The target is a PilZ domain-containing protein from Acetobacter.

Target sequence: MEAVALMRTRYDRPRNNQTDSLLQFDSVQPSYEHSHEGMRVRRLRGFDSRTGHFPARIGDQCRLAFSAGGVALSARGATLQDVVRVVYLVKDASKLSSCGSFASDALGANRPATTVLVVEKFDRPEIEIELELIARIPEHALSA

Starting nanobody, numbered sequentially along the chain: EVQLVESGGGLVQAGGSLRLSCVASGIDISNDLLAWYRQPPGNERDWVATIVGDQKLYADSVKGRFTVSRDNAKNTLYLQMNSLEPEDTATYYCWDMNYDIWGQGTLVTVSS

The two are predicted to dock like this:
Amino acid sequence: MEAVALMRTRYDRPRNNQTDSLLQFDSVQPSYEHSHEGMRVRRLRGFDSRTGHFPARIGDQCRLAFSAGGVALSARGATLQDVVRVVYLVKDASKLSSCGSFASDALGANRPATTVLVVEKFDRPEIEIELELIARIPEHALSA
Amino acid sequence: EVQLVESGGGLVQAGGSLRLSCVASGIDISNDLLAWYRQPPGNERDWVATIVGDQKLYADSVKGRFTVSRDNAKNTLYLQMNSLEPEDTATYYCWDMNYDIWGQGTLVTVSS
């Protein structure tokens, strides 16, 4: 418990774009922050949380990363329908077409803005994709 | 009803230029990630270029020769192809990531 929590605080807010991503054990504990656009969920990666295993295909990693994003948003009373921007961090932009169906399925009717950041590498070579989600605060949460 | 339709392909001599168009209908592509891919005869589909917001990304093989752009008023994605080489011969497809839809393709043949 404490070992996982210990690792997560080492990399918040570097001055550069954060491409050296292992500052945590790749747990399902993404970081949250509020902005004028609502909340941001960072460091979403598509791995099996029980084993730490990353699927080989970028599409499967994308599906799992969106699933983790949905869980993280629900903890704050939001859903993937509240997302206004998706940031895709990828090693290889050519592989984005393998993510399209999983992104579309996860977002449903929602069509957020998209940002792509091409990174040279992640801290583990098997990582193909990382997401950040920027979501608005739902109206029901505002009125509470 | 939702469609992407490519046009502008054809036969061109090496060193020539072509401009491909991809017209979207049934959706608004203004804020979407849009890309061009190409499939050479008998080969897999290869990435060519991506446009998202102000960002443009290119495969190394086309960088400096091809330019991706869009006209939001016409709901159209473009690929300007200059200094064409026989290796650019392929069927070119446009793709909208946000809707995960593909066009039917337009054939470009570059002869030596």
């Amino acid at each position: 418990m404490e070992a996982v929590a210990l690792m997560r605080t080492r990399y918040d807010r570097p001055r550069n774009n954060q491409t050296d991503s292992l500052l945590q054990f790749d747990s399902v504990q993404p970081s949250y922050e509020h902005s004028h656009e609502g909340m941001r969920v960072r460091r979403l990666r598509g791995f099996d949380s029980r084993t730490g295993h990353f699927p080989a295909r970028i599409g499967d990693q994308c599906r799992l990363a969106f699933s983790a994003g949905g869980v993280a948003l629900s903890a704050r009373g939001a859903t993937l329908q509240d997302v206004v921007r998706v940031v895709y961090l990828v090693k290889d932009a050519s592989k984005l077409s393998s993510c399209g169906s999983f992104a579309s399925d996860a977002l449903g009717a929602n069509r957020p803005a998209t940002t792509v950041l091409v990174v040279e590498k992640f801290d583990r070579p098997e990582i193909e994709i990382e997401l950040e989600l920027i979501a608005r605060i739902p109206e029901h949460a505002l009125s509470a | 009803e939702v469609q992407l339709v490519e046009s502008g392909g054809g036969l061109v001599q090496a060193g020539g230029s072509l401009r491909l168009s991809c017209v979207a209908s049934g959706i608004d592509i203004s804020n979407d990630l849009l890309a061009w891919y190409r499939q050479p005869p008998g080969n897999e589909r290869d990435w060519v270029a991506t446009i998202v917001g102000d960002q443009k990304l290119y495969a190394d093989s086309v960088k400096g020769r091809f330019t991706v752009s869009r006209d939001n008023a016409k709901n159209t994605l473009y690929l300007q192809m200059n200094s064409l080489e026989p290796e650019d011969t392929a069927t070119y497809y446009c793709w909208d990531m946000n809707y995960d839809i593909w066009g039917q393709g337009t054939l470009v043949t570059v002869s030596s």

All structures and binding changes here are computed predictions, with nothing measured experimentally.

## Variant 1: L57G/Y99F/D100L

Binder Leu57 in CDR2 rests on target Val118. In CDR3, Tyr99 lies against target Arg111, and Asp100 contacts helical Gly100 and Ser101, hydrogen bonding to the latter's backbone. The variant scores far below the parent sequence, with no reliable pose. Losing a hydrophobic contact and two polar groups together may be too much.

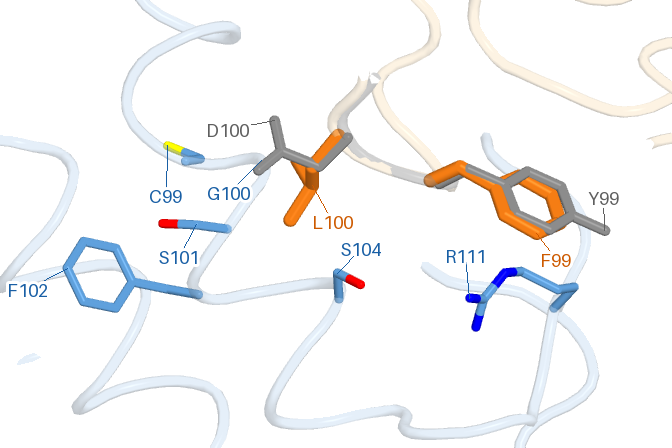
D100L and Y99F overlaid on the parent pose near target Gly100, Ser101 and Arg111, with old side chains gray, new ones orange and target residues blue. In every panel, a dashed line is a polar contact in that particular model; the text follows the consensus of the predictions, so the two can differ.

## Variant 2: Q55P/Y99K

Gln55 in CDR2 hydrogen bonds to the backbone of target Val116, and binder Tyr99 meets target Arg111. The modelled interaction gets much weaker, and docking is uncertain. Proline cannot donate that bond, and lysine may repel the arginine.

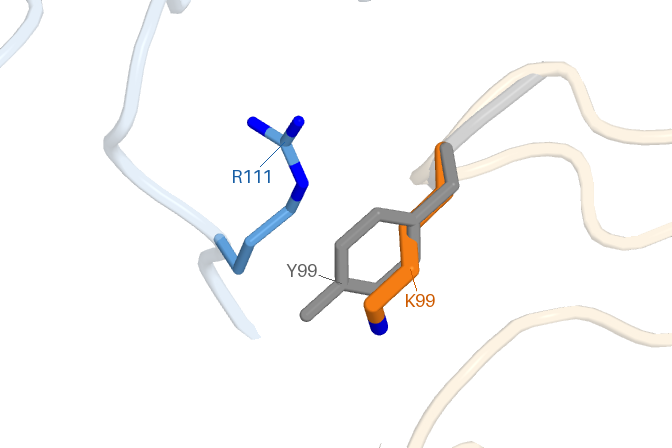
Y99K overlaid on the parent pose beside target Arg111.

## Variant 3: N31G/Q55A/N98S

Asn31 in CDR1 grazes target Ala113 and Thr114, while binder Gln55 bonds to Val116. Asn98 in CDR3 hydrogen bonds to the target loop at Arg111 and Pro112. The combination is predicted to be harmful. The pose shifts, Ser98 keeps only the Arg111 bond, and binder Val52 and Leu57 lose their contacts with the target strand. The smaller side chains probably anchor it less well.

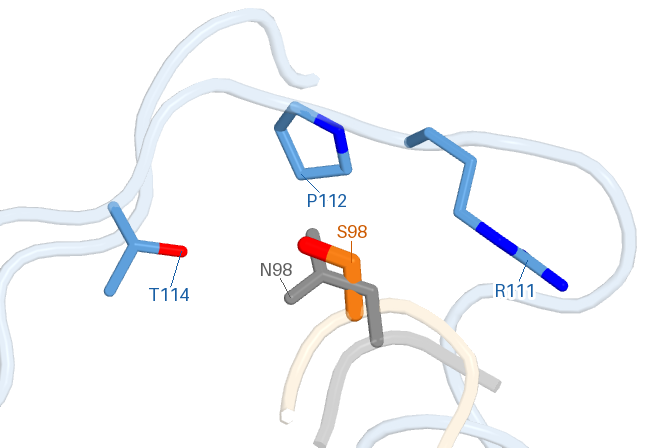
N98S near target Arg111, Pro112 and Thr114.

## Variant 4: N31S/V52S/N98H

Binder Asn31 skims the target strand, Val52 in CDR2 covers Thr114 and Val116, and Asn98 bonds to the neighboring loop. The variant scores above the parent sequence and replaces it.

Ser52 hydrogen bonds to the backbone of target Thr114. His98 lies against target Arg111 and Pro112 and bonds to Thr114 and, through its backbone, Ser104. Binder Asp28 and Asp32 gain a hydrogen bond and a salt bridge, respectively, to Arg111. Serine plausibly suits the exposed strand backbone, while histidine offers both a flat surface and polar atoms, though neither is tested alone.

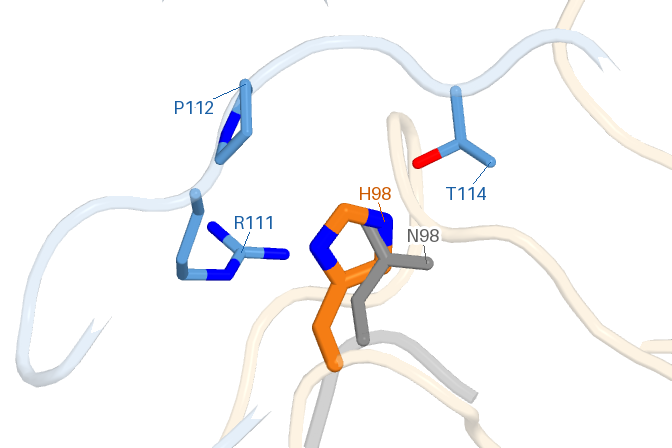
N98H beside target Arg111, Pro112 and Thr114.

## Variant 5: L33D/L57P/D100P

Binder Leu33 (CDR1) and Leu57 contact target Thr114 and Val116, respectively, and Asp100 bonds to Ser101. These edits are predicted to be very harmful, leaving no dependable pose. Aspartate likely brings charge into a hydrophobic contact, and the prolines may distort the binder's backbone.

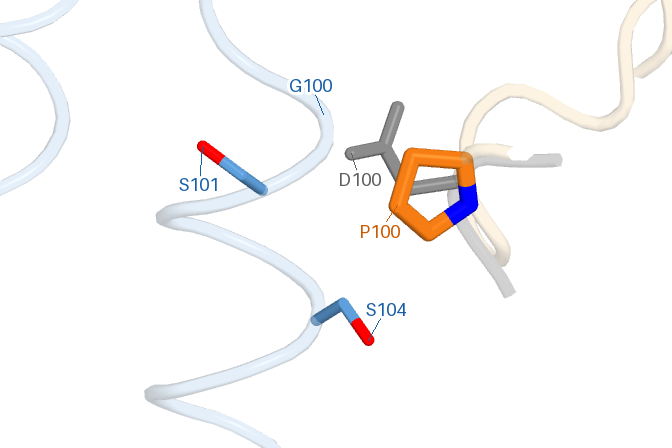
D100P overlaid on the parent pose near target Gly100, Ser101 and Ser104.

## Variant 6: M97L/H98N

Met97 in CDR3 sits against target Tyr88 and Leu96, and binder His98 links the target's helix, loop and strand. The modelled interaction weakens sharply. Leu97 keeps both contacts, but Asn98 lacks the ring's packing and the Ser104 bond. Binder Asp28 and Asp32 also release Arg111. Losing histidine is the likelier cause, despite some new strand contacts from CDR1.

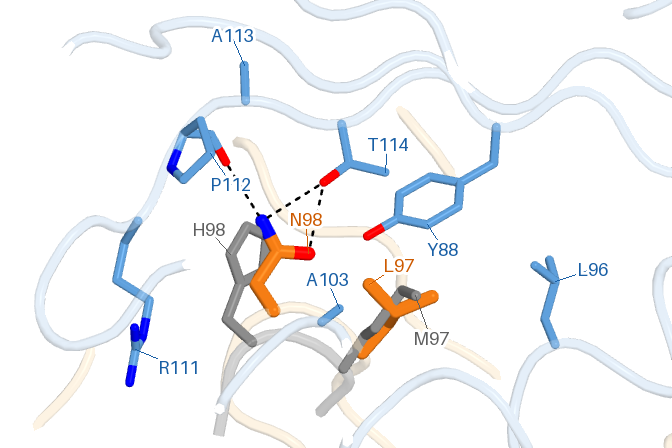
H98N and M97L among target Tyr88, Leu96, Arg111, Pro112 and Thr114.

## Variant 7: Q55S/M97F/H98Q

Binder Gln55 touches and bonds to target Val116, Met97 meets Tyr88 and Leu96, and His98 lies against Arg111 and Pro112. This variant falls far below the parent sequence and has no trustworthy pose. Rigid phenylalanine may crowd the space between helix and strand, while glutamine lacks histidine's ring.

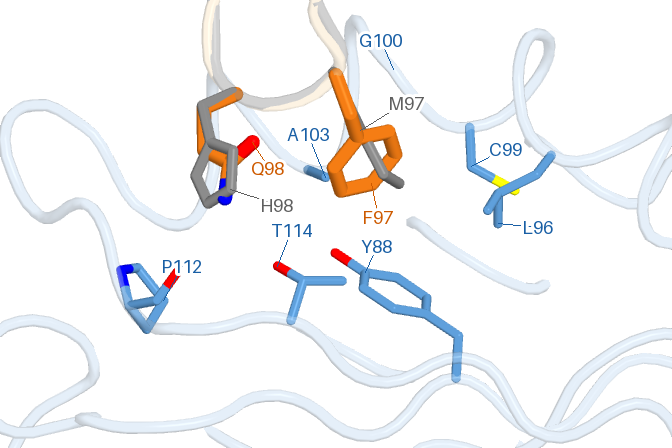
M97F and H98Q overlaid on the parent pose near target Tyr88, Leu96 and Pro112.

## Variant 8: I29L/M97F/D100L

Ile29 in CDR1 only brushes target Arg111; binder Met97 contacts Tyr88 and Leu96, and Asp100 bonds to Ser101. Predicted binding is much weaker, with no settled placement. Crowding at 97 or the missing polar group at 100 seems more likely responsible than the peripheral edit.

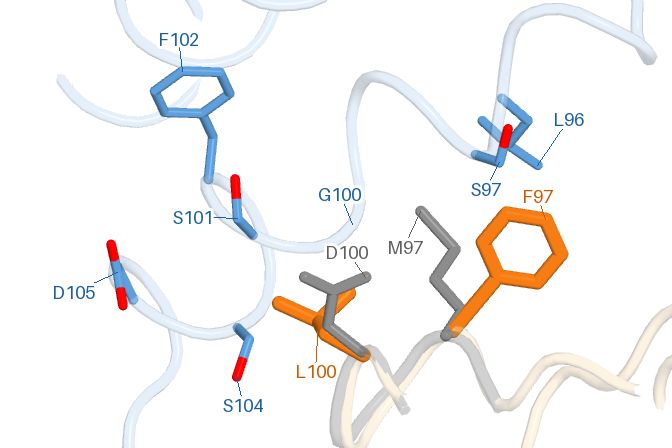
D100L and M97F overlaid on the parent pose near target Leu96, Gly100 and Ser101.

## Variant 9: D32W/Q55M/D100R

Binder Asp32 forms a salt bridge with target Arg111, while Gln55 and Asp100 bond to the backbone at Val116 and Ser101. The edits are predicted to be strongly harmful, and the pose is unresolved. All three polar interactions are at risk, and long, positive arginine is probably a poor substitute for aspartate against the helix.

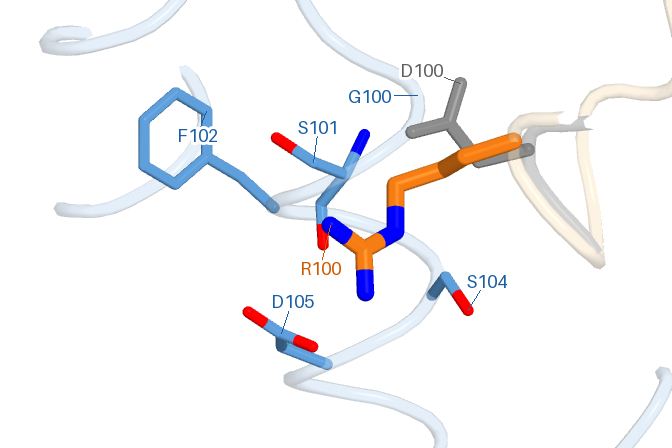
D100R overlaid on the parent pose near target Gly100, Ser101 and Asp105.

## Variant 10: Q55L/M97F/H98D

Binder Gln55 meets target Val116, Met97 touches Tyr88 and Leu96, and His98 spans Ser104, Arg111, Pro112 and Thr114. The variant scores well below the parent sequence, without a credible pose. Phenylalanine is again a suspect, and nearby Arg111 does not appear to make aspartate an adequate replacement for histidine.

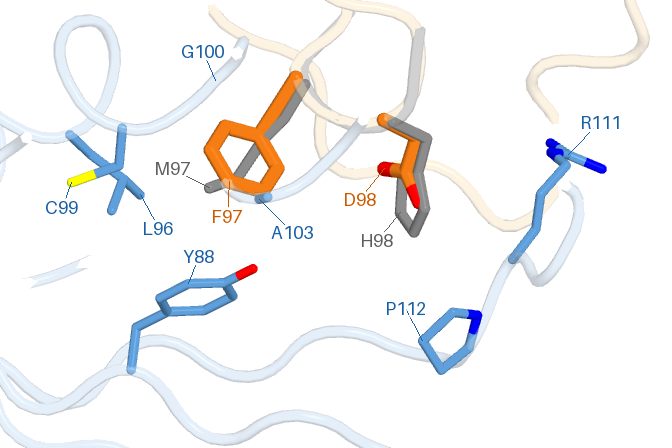
H98D and M97F overlaid on the parent pose near target Tyr88, Leu96 and Arg111.

## Variant 11: S31P/D32F/W95F

Binder Ser31 grazes target Arg111, and Asp32 pairs with its charge. Trp95 in CDR3 covers helical Leu96, Ser97 and Gly100. The modelled interaction becomes far weaker. Pro31 gains contacts with target Ala113 and Thr114, but Phe32 only rests against Arg111, and Phe95 reaches just Ser97. Reduced helix coverage may outweigh the gains.

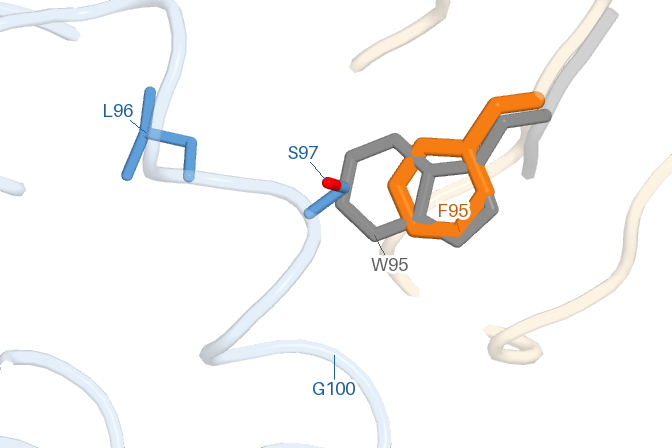
W95F beside target Leu96, Ser97 and Gly100.

## Variant 12: W95Q/H98E

Binder Trp95 lies on the target helix, and His98 on the Arg111–Pro112 loop. The pair is predicted to be very harmful, and no convincing complex forms. Flexible polar side chains probably cannot replace the two rings' packing surfaces.

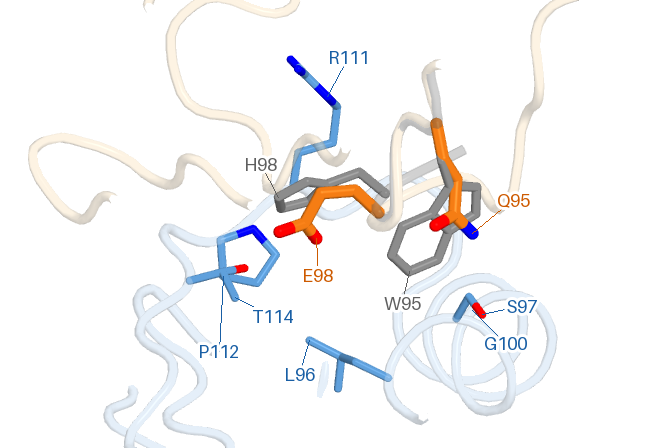
H98E and W95Q overlaid on the parent pose near target Leu96, Ser97, Arg111 and Pro112.

## Variant 13: Q55L/K56I/M97L

Binder Gln55 bonds to target Val116, Lys56 has no persistent target contact, and Met97 touches Tyr88 and Leu96. The modelled interaction gets stronger, making this the parent sequence.

Leu55 rests on target Val116 and Leu97 on Tyr88, while Ile56 makes no lasting contact. Binder Ser31 and Leu33 gain backbone hydrogen bonds to Thr114, as Asp28 and Asp32 let go of Arg111. Closer strand pairing may explain the gain. Since Q55L and M97L both work here, their companion edits probably drove the losses in variants 10 and 6.

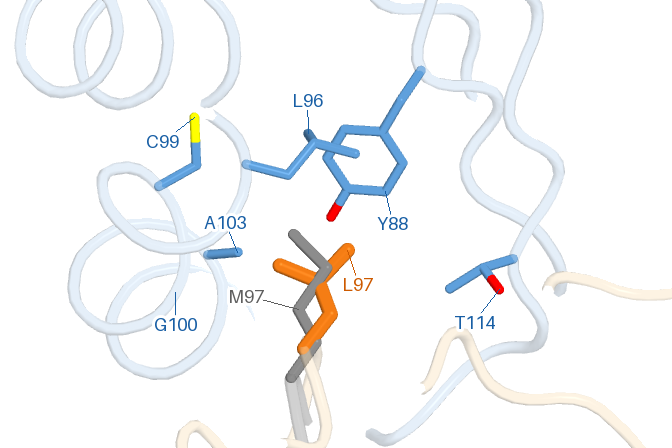
M97L near target Tyr88, Leu96 and Cys99.

## Variant 14: D32S/L33F/L97F

Binder Asp32 now just skims target Thr114, Leu33 covers Thr114 and Val116, and Leu97 meets Tyr88. The variant scores far below the parent sequence, and its placement is uncertain. Both rings may be too bulky; every variant with Phe97 has fared poorly, though always alongside other edits.

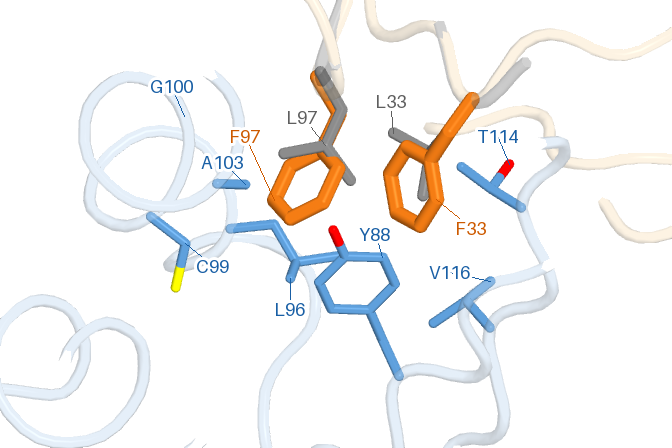
L97F and L33F overlaid on the parent pose near target Tyr88, Thr114 and Val116.

## Variant 15: D32Q/L55I

Binder Asp32 lightly touches target Thr114, and Leu55 rests on Val116. The pair is predicted to be helpful and is carried forward. Gln32 hydrogen bonds to the backbone of target Pro112, and Ile55 keeps the Val116 contact. Binder Trp47 regains target Ala93, and Leu97 adds Cys99. Glutamine's longer reach and amide donor may help, though isoleucine could share the credit.

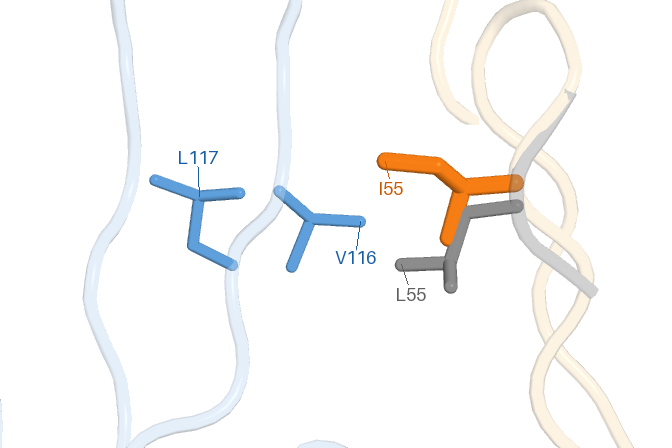
L55I beside target Val116 and Leu117.

## Variant 16: S52T/L97P/Y99G

Binder Ser52 hydrogen bonds to target Thr114, Leu97 contacts Tyr88 and Cys99, and Tyr99 lies along Arg111. Predicted binding drops steeply, with no reliable pose. Threonine keeps the hydroxyl, so the likelier causes are proline and glycine, which remove packing surface and may reshape CDR3.

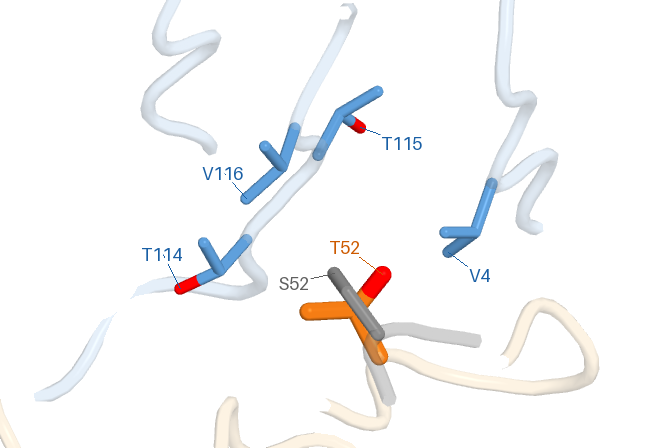
S52T overlaid on the parent pose near target Thr114, Thr115 and Val116.

## Final design

Variant 15 is the best overall. It carries N31S/D32Q/V52S/Q55I/K56I/M97L/N98H relative to the start and scores far above it, with a confidently predicted interface.

Final sequence: EVQLVESGGGLVQAGGSLRLSCVASGIDISSQLLAWYRQPPGNERDWVATISGDIILYADSVKGRFTVSRDNAKNTLYLQMNSLEPEDTATYYCWDLHYDIWGQGTLVTVSS

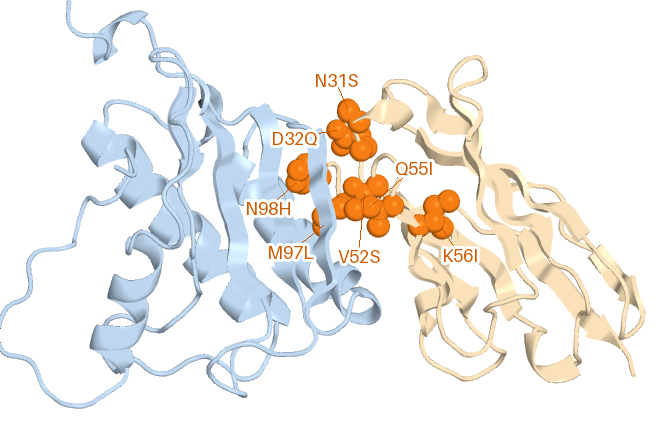
The final complex, with the target pale blue, the binder pale orange and side chains that differ from the start as orange spheres.

## What this target wants

Along the target strand at Ala113–Val118, the predictions favor hydrogen bonds combined with aliphatic packing. Binder Ser31 and Leu33 bond to Thr114 through their backbones, and small, polar Ser52 bonds to it too. Leu33, Ile55 and Leu57 cover Val116, with Leu57 also reaching Val118.

On the target helix, they favor keeping broad Trp95 and short, acidic Asp100, supported by the untested framework residues Tyr37, Trp47 and Trp102. Leucine suits binder position 97, against target Tyr88 and Cys99.

Around the target loop, they favor Gln32 bonding to Pro112, Tyr99 against Arg111, and His98, whose final contacts extend to Val86, Tyr88 and Leu107. A salt bridge to Arg111 appears dispensable.

The predictions disfavor phenylalanine at binder position 97, charge or extra bulk at 33, prolines in the contact loops, and replacing Trp95, His98, Tyr99 or Asp100. Every variant combines edits, so these preferences remain inferences.